A binder for this site on the thioredoxin family protein from a Deltaproteobacteria bacterium has to satisfy charged and greasy groups lying side by side. Aspartates and an arginine sit among a tryptophan, leucines and an isoleucine, mostly on loops that also offer backbone hydrogen bonds.

Target sequence: MSKVIELNDDTFKTAIADAPLAFVDFYADWCGPCRLFSPVFSRVAEKHDDLRFFKIDGDLHAQSRADVTIDNLPFVAAYRNGAFIEGFSTTVEAGLESFIARMKAKNAK

Starting nanobody (VHH): QVQLQESGGGLVQAGGSLRLSCAASGSISGLVTWTWYRQAPGKQREWVATMTRDGILKYASSVEGRFTLSRDNAKNTVYLQMNSLKPEDTAVYYCNLIYKSLAYWGQGTQVTVSS

Structure prediction before any mutation:
Amino acid sequence: MSKVIELNDDTFKTAIADAPLAFVDFYADWCGPCRLFSPVFSRVAEKHDDLRFFKIDGDLHAQSRADVTIDNLPFVAAYRNGAFIEGFSTTVEAGLESFIARMKAKNAK
Amino acid sequence: QVQLQESGGGLVQAGGSLRLSCAASGSISGLVTWTWYRQAPGKQREWVATMTRDGILKYASSVEGRFTLSRDNAKNTVYLQMNSLKPEDTAVYYCNLIYKSLAYWGQGTQVTVSS
């Protein structure tokens, strides 16, 4: 069972608001690099039991990305208590782990 | 390379209508999802409407029943028909789509609704 929870425009806002620190993988079903990144994101999520991990098709669910300016897919967005902090476009595990570490170190709301 | 160009904005009296266009230049193979956002001064950008690649129409509750999406595939253009406009609809309207892993945004078109 994947630790990563799939979201849609109806579930997004509530799910991220309920998490102190959440990471969202914005993808699209036609995006080749996204398909390759998906297992990387899931593997990293398994290593971080203290954090919440989600994914959402950002092409289909455009409402959920209204406050995030995505430039390239896949795109990982970090949220603290439902508020967007920072985004990072990466396809590699080391990049994602570095991003997570930076977001954990921030003490901003 | 895709470029988006919005047009059709302007000044209109409350209760009036405008039709926005978003034209995509360059080659787009296949169907794409088209999205309109808007941003009023000092406010966060908000979602307005989406036409999914398979033709499903979605609208924000604040515009449902007043705004209508349509498309002309031969022109790679999506339209937003805005009826019964209110001063609260005043904003810069942005067209957006994602194609081949890149997100494309237009420059925006200003809509101003006077009372």

Numbering is sequential along each chain and follows no antibody scheme. All structures and effects on binding are computed, so they are presumably reasonable guesses, but none has been measured. Each design is compared with its parent, the best sequence up to that point.

The first design is Arg53Leu + Tyr99Val. The binder's Arg53, in CDR2, forms a salt bridge with target Asp59 and lies against Trp30, which Tyr99 in CDR3 only grazes. The variant is dropped, as it is predicted to bind far worse. No reliable complex emerges. Leucine cannot pair with an aspartate, a likely cause, although Val99 may contribute.

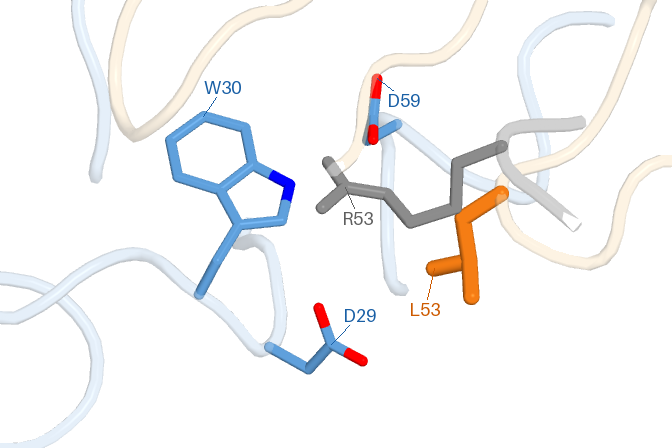
Arg53Leu laid onto the parent's pose near target Asp29, Trp30 and Asp59, with the old side chain gray, the new one orange and target residues blue. Each close-up shows one of several predicted models, with close polar atoms joined by dashes; the text counts only contacts that most of the models share.

Ile98Phe + Ser101Gly alters CDR3, where Ile98 rests on target Trp30, Arg65 and Leu73, and Ser101 bonds backbone to backbone with Leu73. Predicted affinity comes out ahead, and this design becomes the parent. Phe98 keeps the isoleucine's partners and also reaches Asp59 and Ile70, while Gly101 retains the backbone bond. The ring plausibly fills this partly hydrophobic patch better, but neither substitution is tested alone.

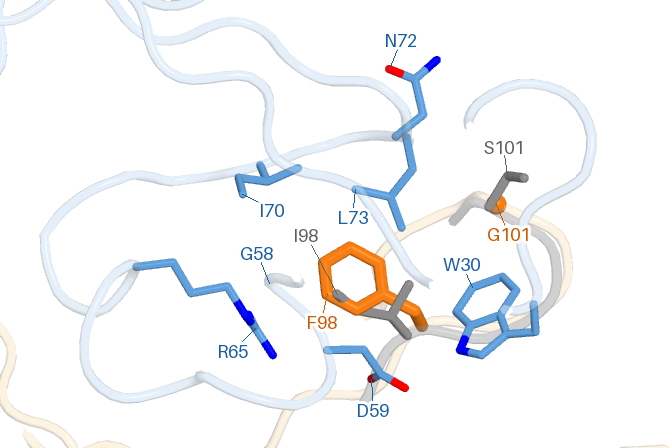
Ile98Phe + Ser101Gly with target Trp30, Asp59, Arg65, Ile70 and Leu73.

Ala103Asp replaces a CDR3 residue that touches target Asp71 and shares a backbone hydrogen bond with it. Introducing it leaves predicted affinity about unchanged, so the parent stays. Asp103 makes a salt bridge with Arg65, touches Thr69 and bonds to the Ile70 backbone. The binder's Tyr37, however, loses its hydrogen bond to Arg65, and other contacts shift, so gains and losses may cancel.

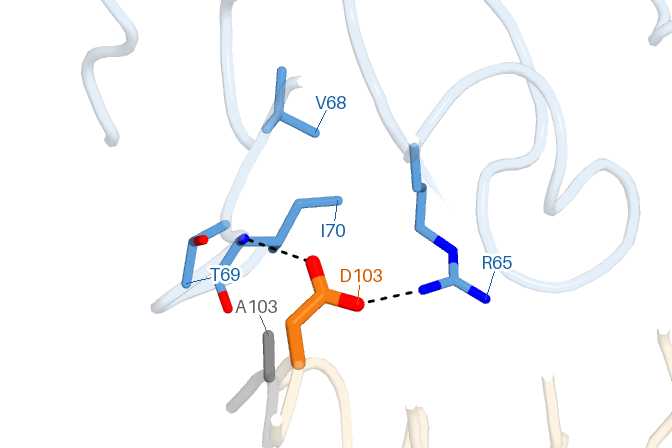
Ala103Asp near target Arg65, Thr69 and Ile70, with the old binder laid onto the new pose.

Arg53Gln changes the arginine that, in this parent, pairs with both Asp29 and Asp59 of the target and leans on Trp30. The variant is expected to bind far worse and is discarded. The model cannot place it with confidence. Glutamine is polar but shorter and neutral, which suggests that hydrogen bonding alone cannot replace the charge and reach.

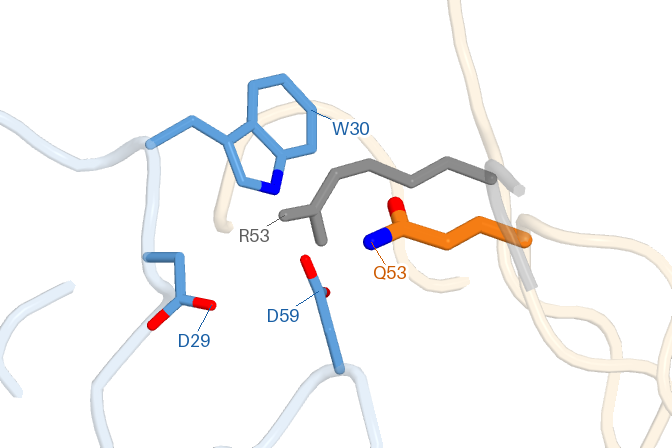
Arg53Gln beside target Asp29, Trp30 and Asp59.

Lys58Val removes a CDR2 lysine that hydrogen-bonds to the backbone of target Leu60. Its computed affinity falls far behind the parent's. The binding mode becomes uncertain, probably because short, nonpolar valine has no side-chain donor to offer that backbone.

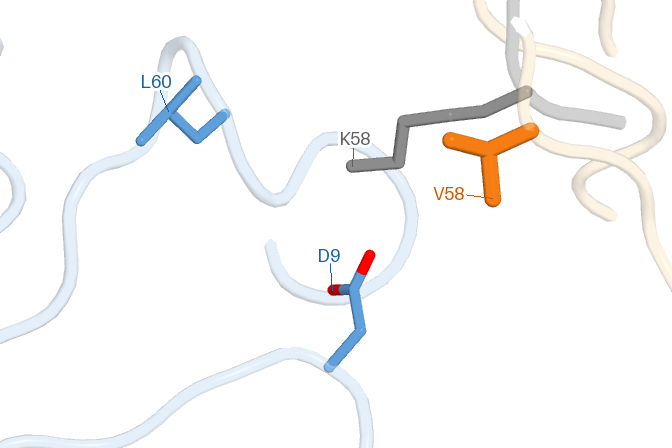
Lys58Val near target Asp9 and Leu60.

In Thr35Asn + Asn96Ser, the outgoing CDR1 threonine sits against target Ala62 and the CDR3 asparagine hydrogen-bonds to Arg65. Introducing the pair decreases predicted affinity. Asn35 only brushes Ala62 and Arg65, and Ser96, perhaps too short, has no lasting contact with the target. Either loss could be responsible.

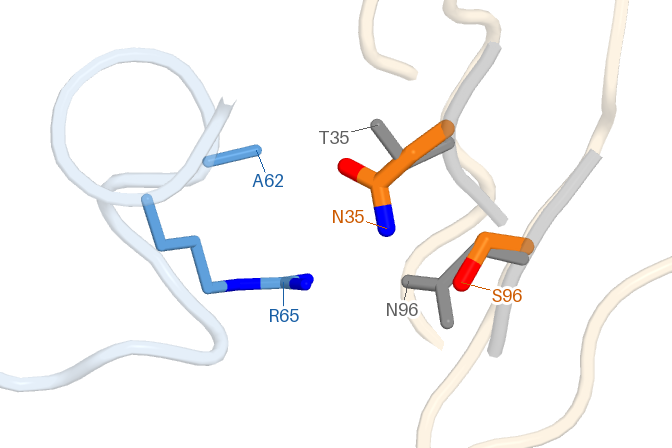
Thr35Asn + Asn96Ser with target Ala62 and Arg65.

Thr35Tyr puts a large ring in place of the same threonine against target Ala62. This variant is rejected, with far worse modelled binding. Tyr35 still touches Ala62 and hydrogen-bonds to Asp59, but the binder's Thr33 loses its hold on Asp59, and Lys58 its bond to Leu60. The ring seems to make its contacts by displacing established ones.

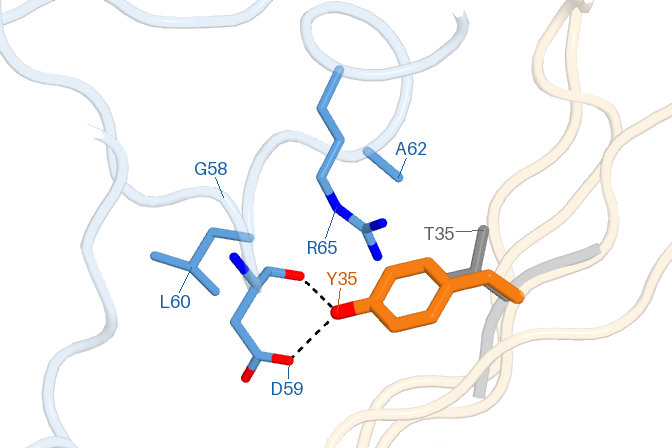
Thr35Tyr among target Asp59, Leu60, Ala62 and Arg65.

Lys58Leu + Leu102Phe changes the lysine bonded to the target's Leu60 backbone and a CDR3 leucine resting on Asn72. Predicted affinity comes out far behind. No dependable structure results. Leucine lacks a donor just as valine does, which could suffice as an explanation and leaves Phe102 unjudged.

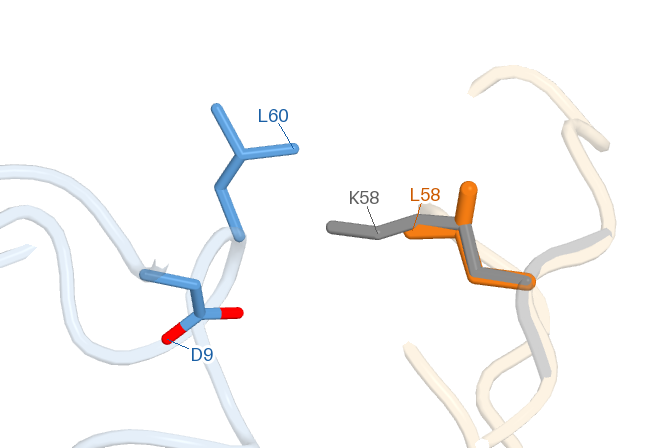
Lys58Leu laid onto the parent's pose near target Asp9 and Leu60.

Lys58Phe + Phe98Trp replaces that lysine along with the ring lying among target Trp30, Asp59, Arg65, Ile70 and Leu73. Introducing both sharply lowers expected affinity. The model settles on no clear arrangement. Tryptophan might be too large, but the missing lysine could account for the whole result.

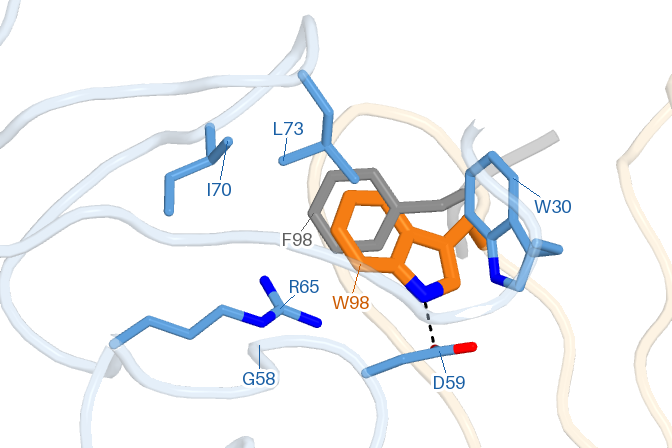
Phe98Trp among target Trp30, Asp59, Arg65, Ile70 and Leu73.

Arg53Glu + Gly101Ile reverses the charge facing target Asp29 and Asp59 and adds a branched side chain at the backbone bond to Leu73. The variant is predicted to bind far worse and is set aside. Its placement is unresolved. Repulsion between glutamate and the aspartates is a likely cause, and the isoleucine's share is unknown.

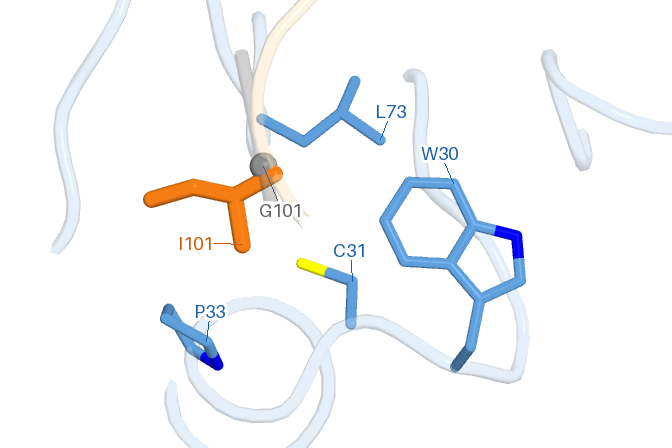
Gly101Ile near target Trp30, Cys31, Pro33 and Leu73.

Arg53Asn + Asn96Ile exchanges the arginine at the target's aspartates and the asparagine bonded to Arg65. Modelled affinity trails the parent's by a wide margin. There is no trustworthy pose to inspect, but Asn53 cannot form a salt bridge and the Ile96 side chain cannot hydrogen-bond, so both may matter.

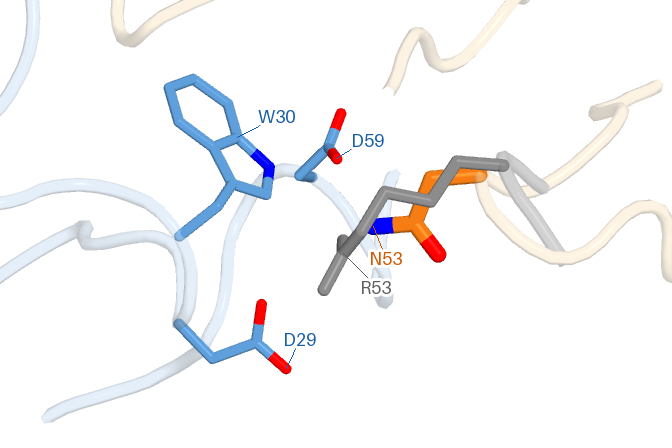
Arg53Asn laid onto the parent's pose beside target Asp29, Trp30 and Asp59.

Leu102Arg replaces the leucine resting on target Asn72. Introducing it increases predicted affinity, and it is carried forward in the new parent. Arg102 lies against Asp71, where a positive charge may be welcome, although no salt bridge appears. Binder Gly101 and Ala103 now pair backbones with Asn72 and Ile70, and framework Trp105 bonds to Thr69. This adjusted fit presumably outweighs the losses, which include hydrogen bonds from framework Tyr37 to Arg65 and from Arg45 to Val68.

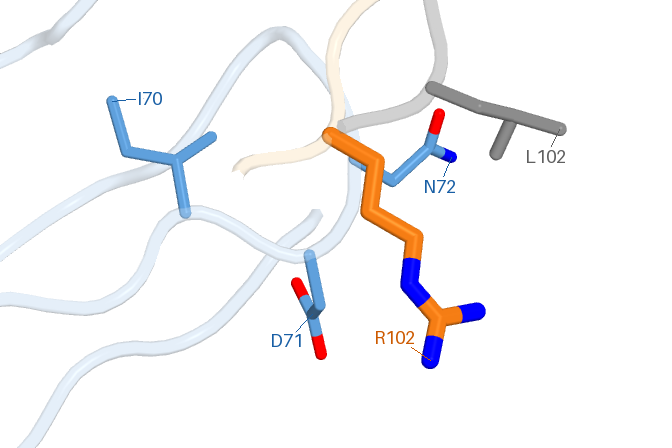
Leu102Arg alongside target Ile70, Asp71 and Asn72.

Gly101Leu adds a side chain to the residue now paired with the backbone of target Asn72. The variant is expected to bind worse and is not kept. Leu101 touches Cys31 and Leu73, and its backbone bond moves to Leu73. The added bulk may pull CDR3 out of its preferred alignment, at a cost the new packing does not repay.

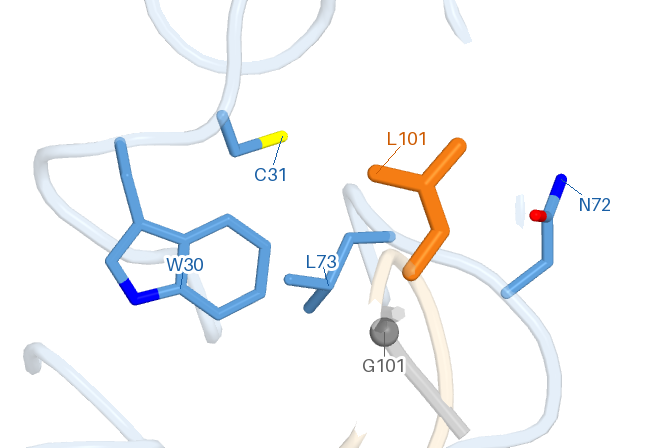
Gly101Leu with target Trp30, Cys31, Asn72 and Leu73.

Arg102Thr + Ala103Phe changes the arginine on target Asp71 and the alanine paired with the Ile70 backbone. Computed affinity ends up far below the parent's. Thr102 scarcely reaches the target, while Phe103 settles against Gly58, Arg65, Ile70 and Leu73. Binder Phe98 loses Trp30 and Arg65, and Lys58 loses Leu60. The two rings may compete for one patch, though removing the arginine could also hurt.

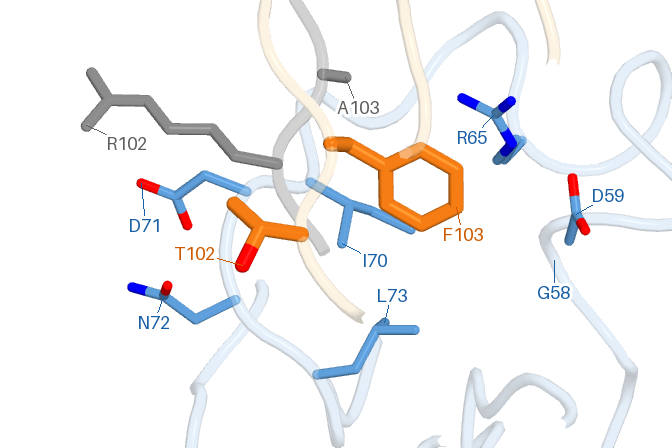
Arg102Thr + Ala103Phe with target Gly58, Arg65, Ile70, Asp71 and Leu73.

Thr33Ile + Asn96Thr replaces the CDR1 threonine hydrogen-bonded to target Asp59 and the asparagine bonded to Arg65. Introducing them greatly decreases predicted affinity. Ile33 merely touches Asp59, Thr96 makes no consistent contact, and the bonds from binder Lys58 and Gly101 also disappear. Leaving charged target groups without these polar partners is probably costly, but the two effects cannot be separated.

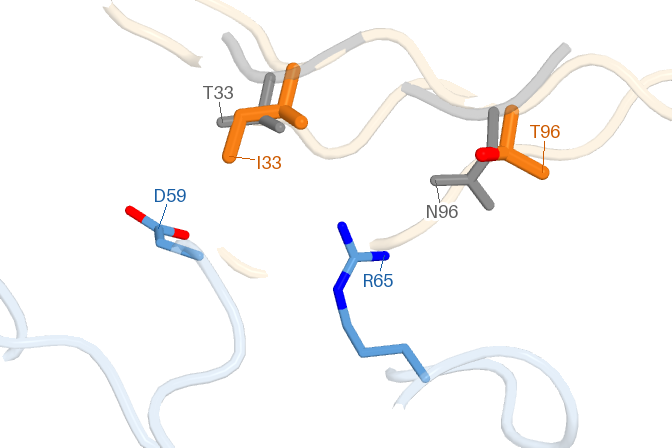
Thr33Ile + Asn96Thr facing target Asp59 and Arg65.

Arg53Leu, here by itself, replaces the arginine that pairs with target Asp59 and lies on Trp30. The variant is dropped for far worse predicted binding. It yields no credible complex, suggesting that a hydrophobic side chain beside Trp30 cannot make up for the salt bridge.

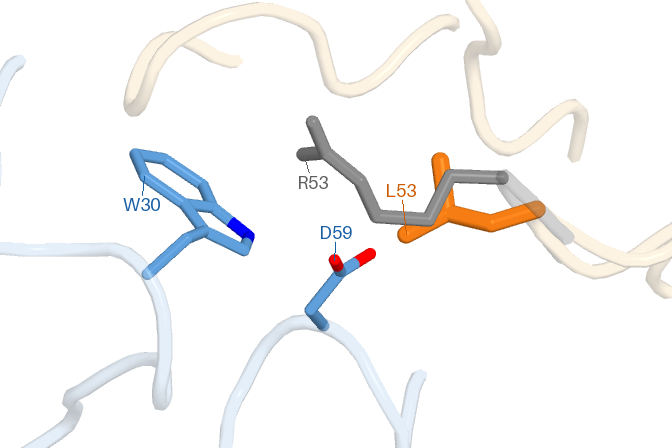
Arg53Leu beside target Trp30 and Asp59.

The best design overall is Ile98Phe + Ser101Gly + Leu102Arg. It is predicted to bind far better than the starting nanobody, and its interface is modelled with confidence.

Final sequence: QVQLQESGGGLVQAGGSLRLSCAASGSISGLVTWTWYRQAPGKQREWVATMTRDGILKYASSVEGRFTLSRDNAKNTVYLQMNSLKPEDTAVYYCNLFYKGRAYWGQGTQVTVSS

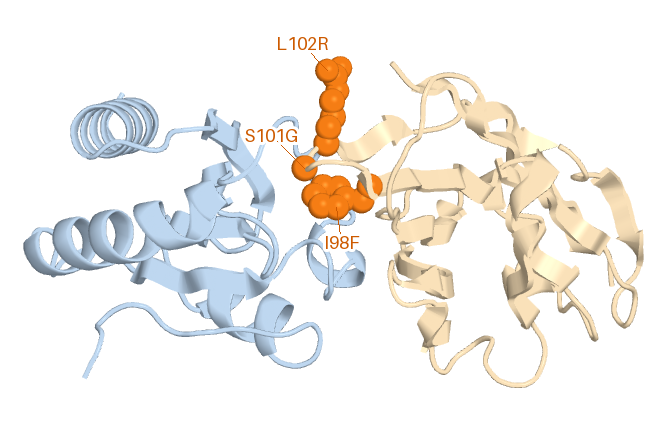
The whole final complex, with the target pale blue, the binder pale orange and side chains that differ from the start as orange spheres.

The predictions favor a binder that keeps Arg53 against target Asp59 and Trp30, and Lys58 bonded to the Leu60 backbone. Every replacement tried at either position carries a large predicted penalty. They also favor retaining Thr33 for Asp59 and Asn96 for Arg65, though these are only changed in combinations. Compact Thr35 suits target Ala62, which framework Tyr37 and Trp47 also cover.

In CDR3, the preferred arrangement has phenylalanine at 98 on the patch around target Trp30, Ile70 and Leu73, and arginine at 102 beside Asp71. Small residues at 101 and 103 accompany backbone pairing with the target loop, and aspartate at 103 is tolerated without predicted gain. The models argue against stripping out the charged and polar anchors, and against bulk at 35, 101 and possibly 103, where new contacts come at the expense of existing ones.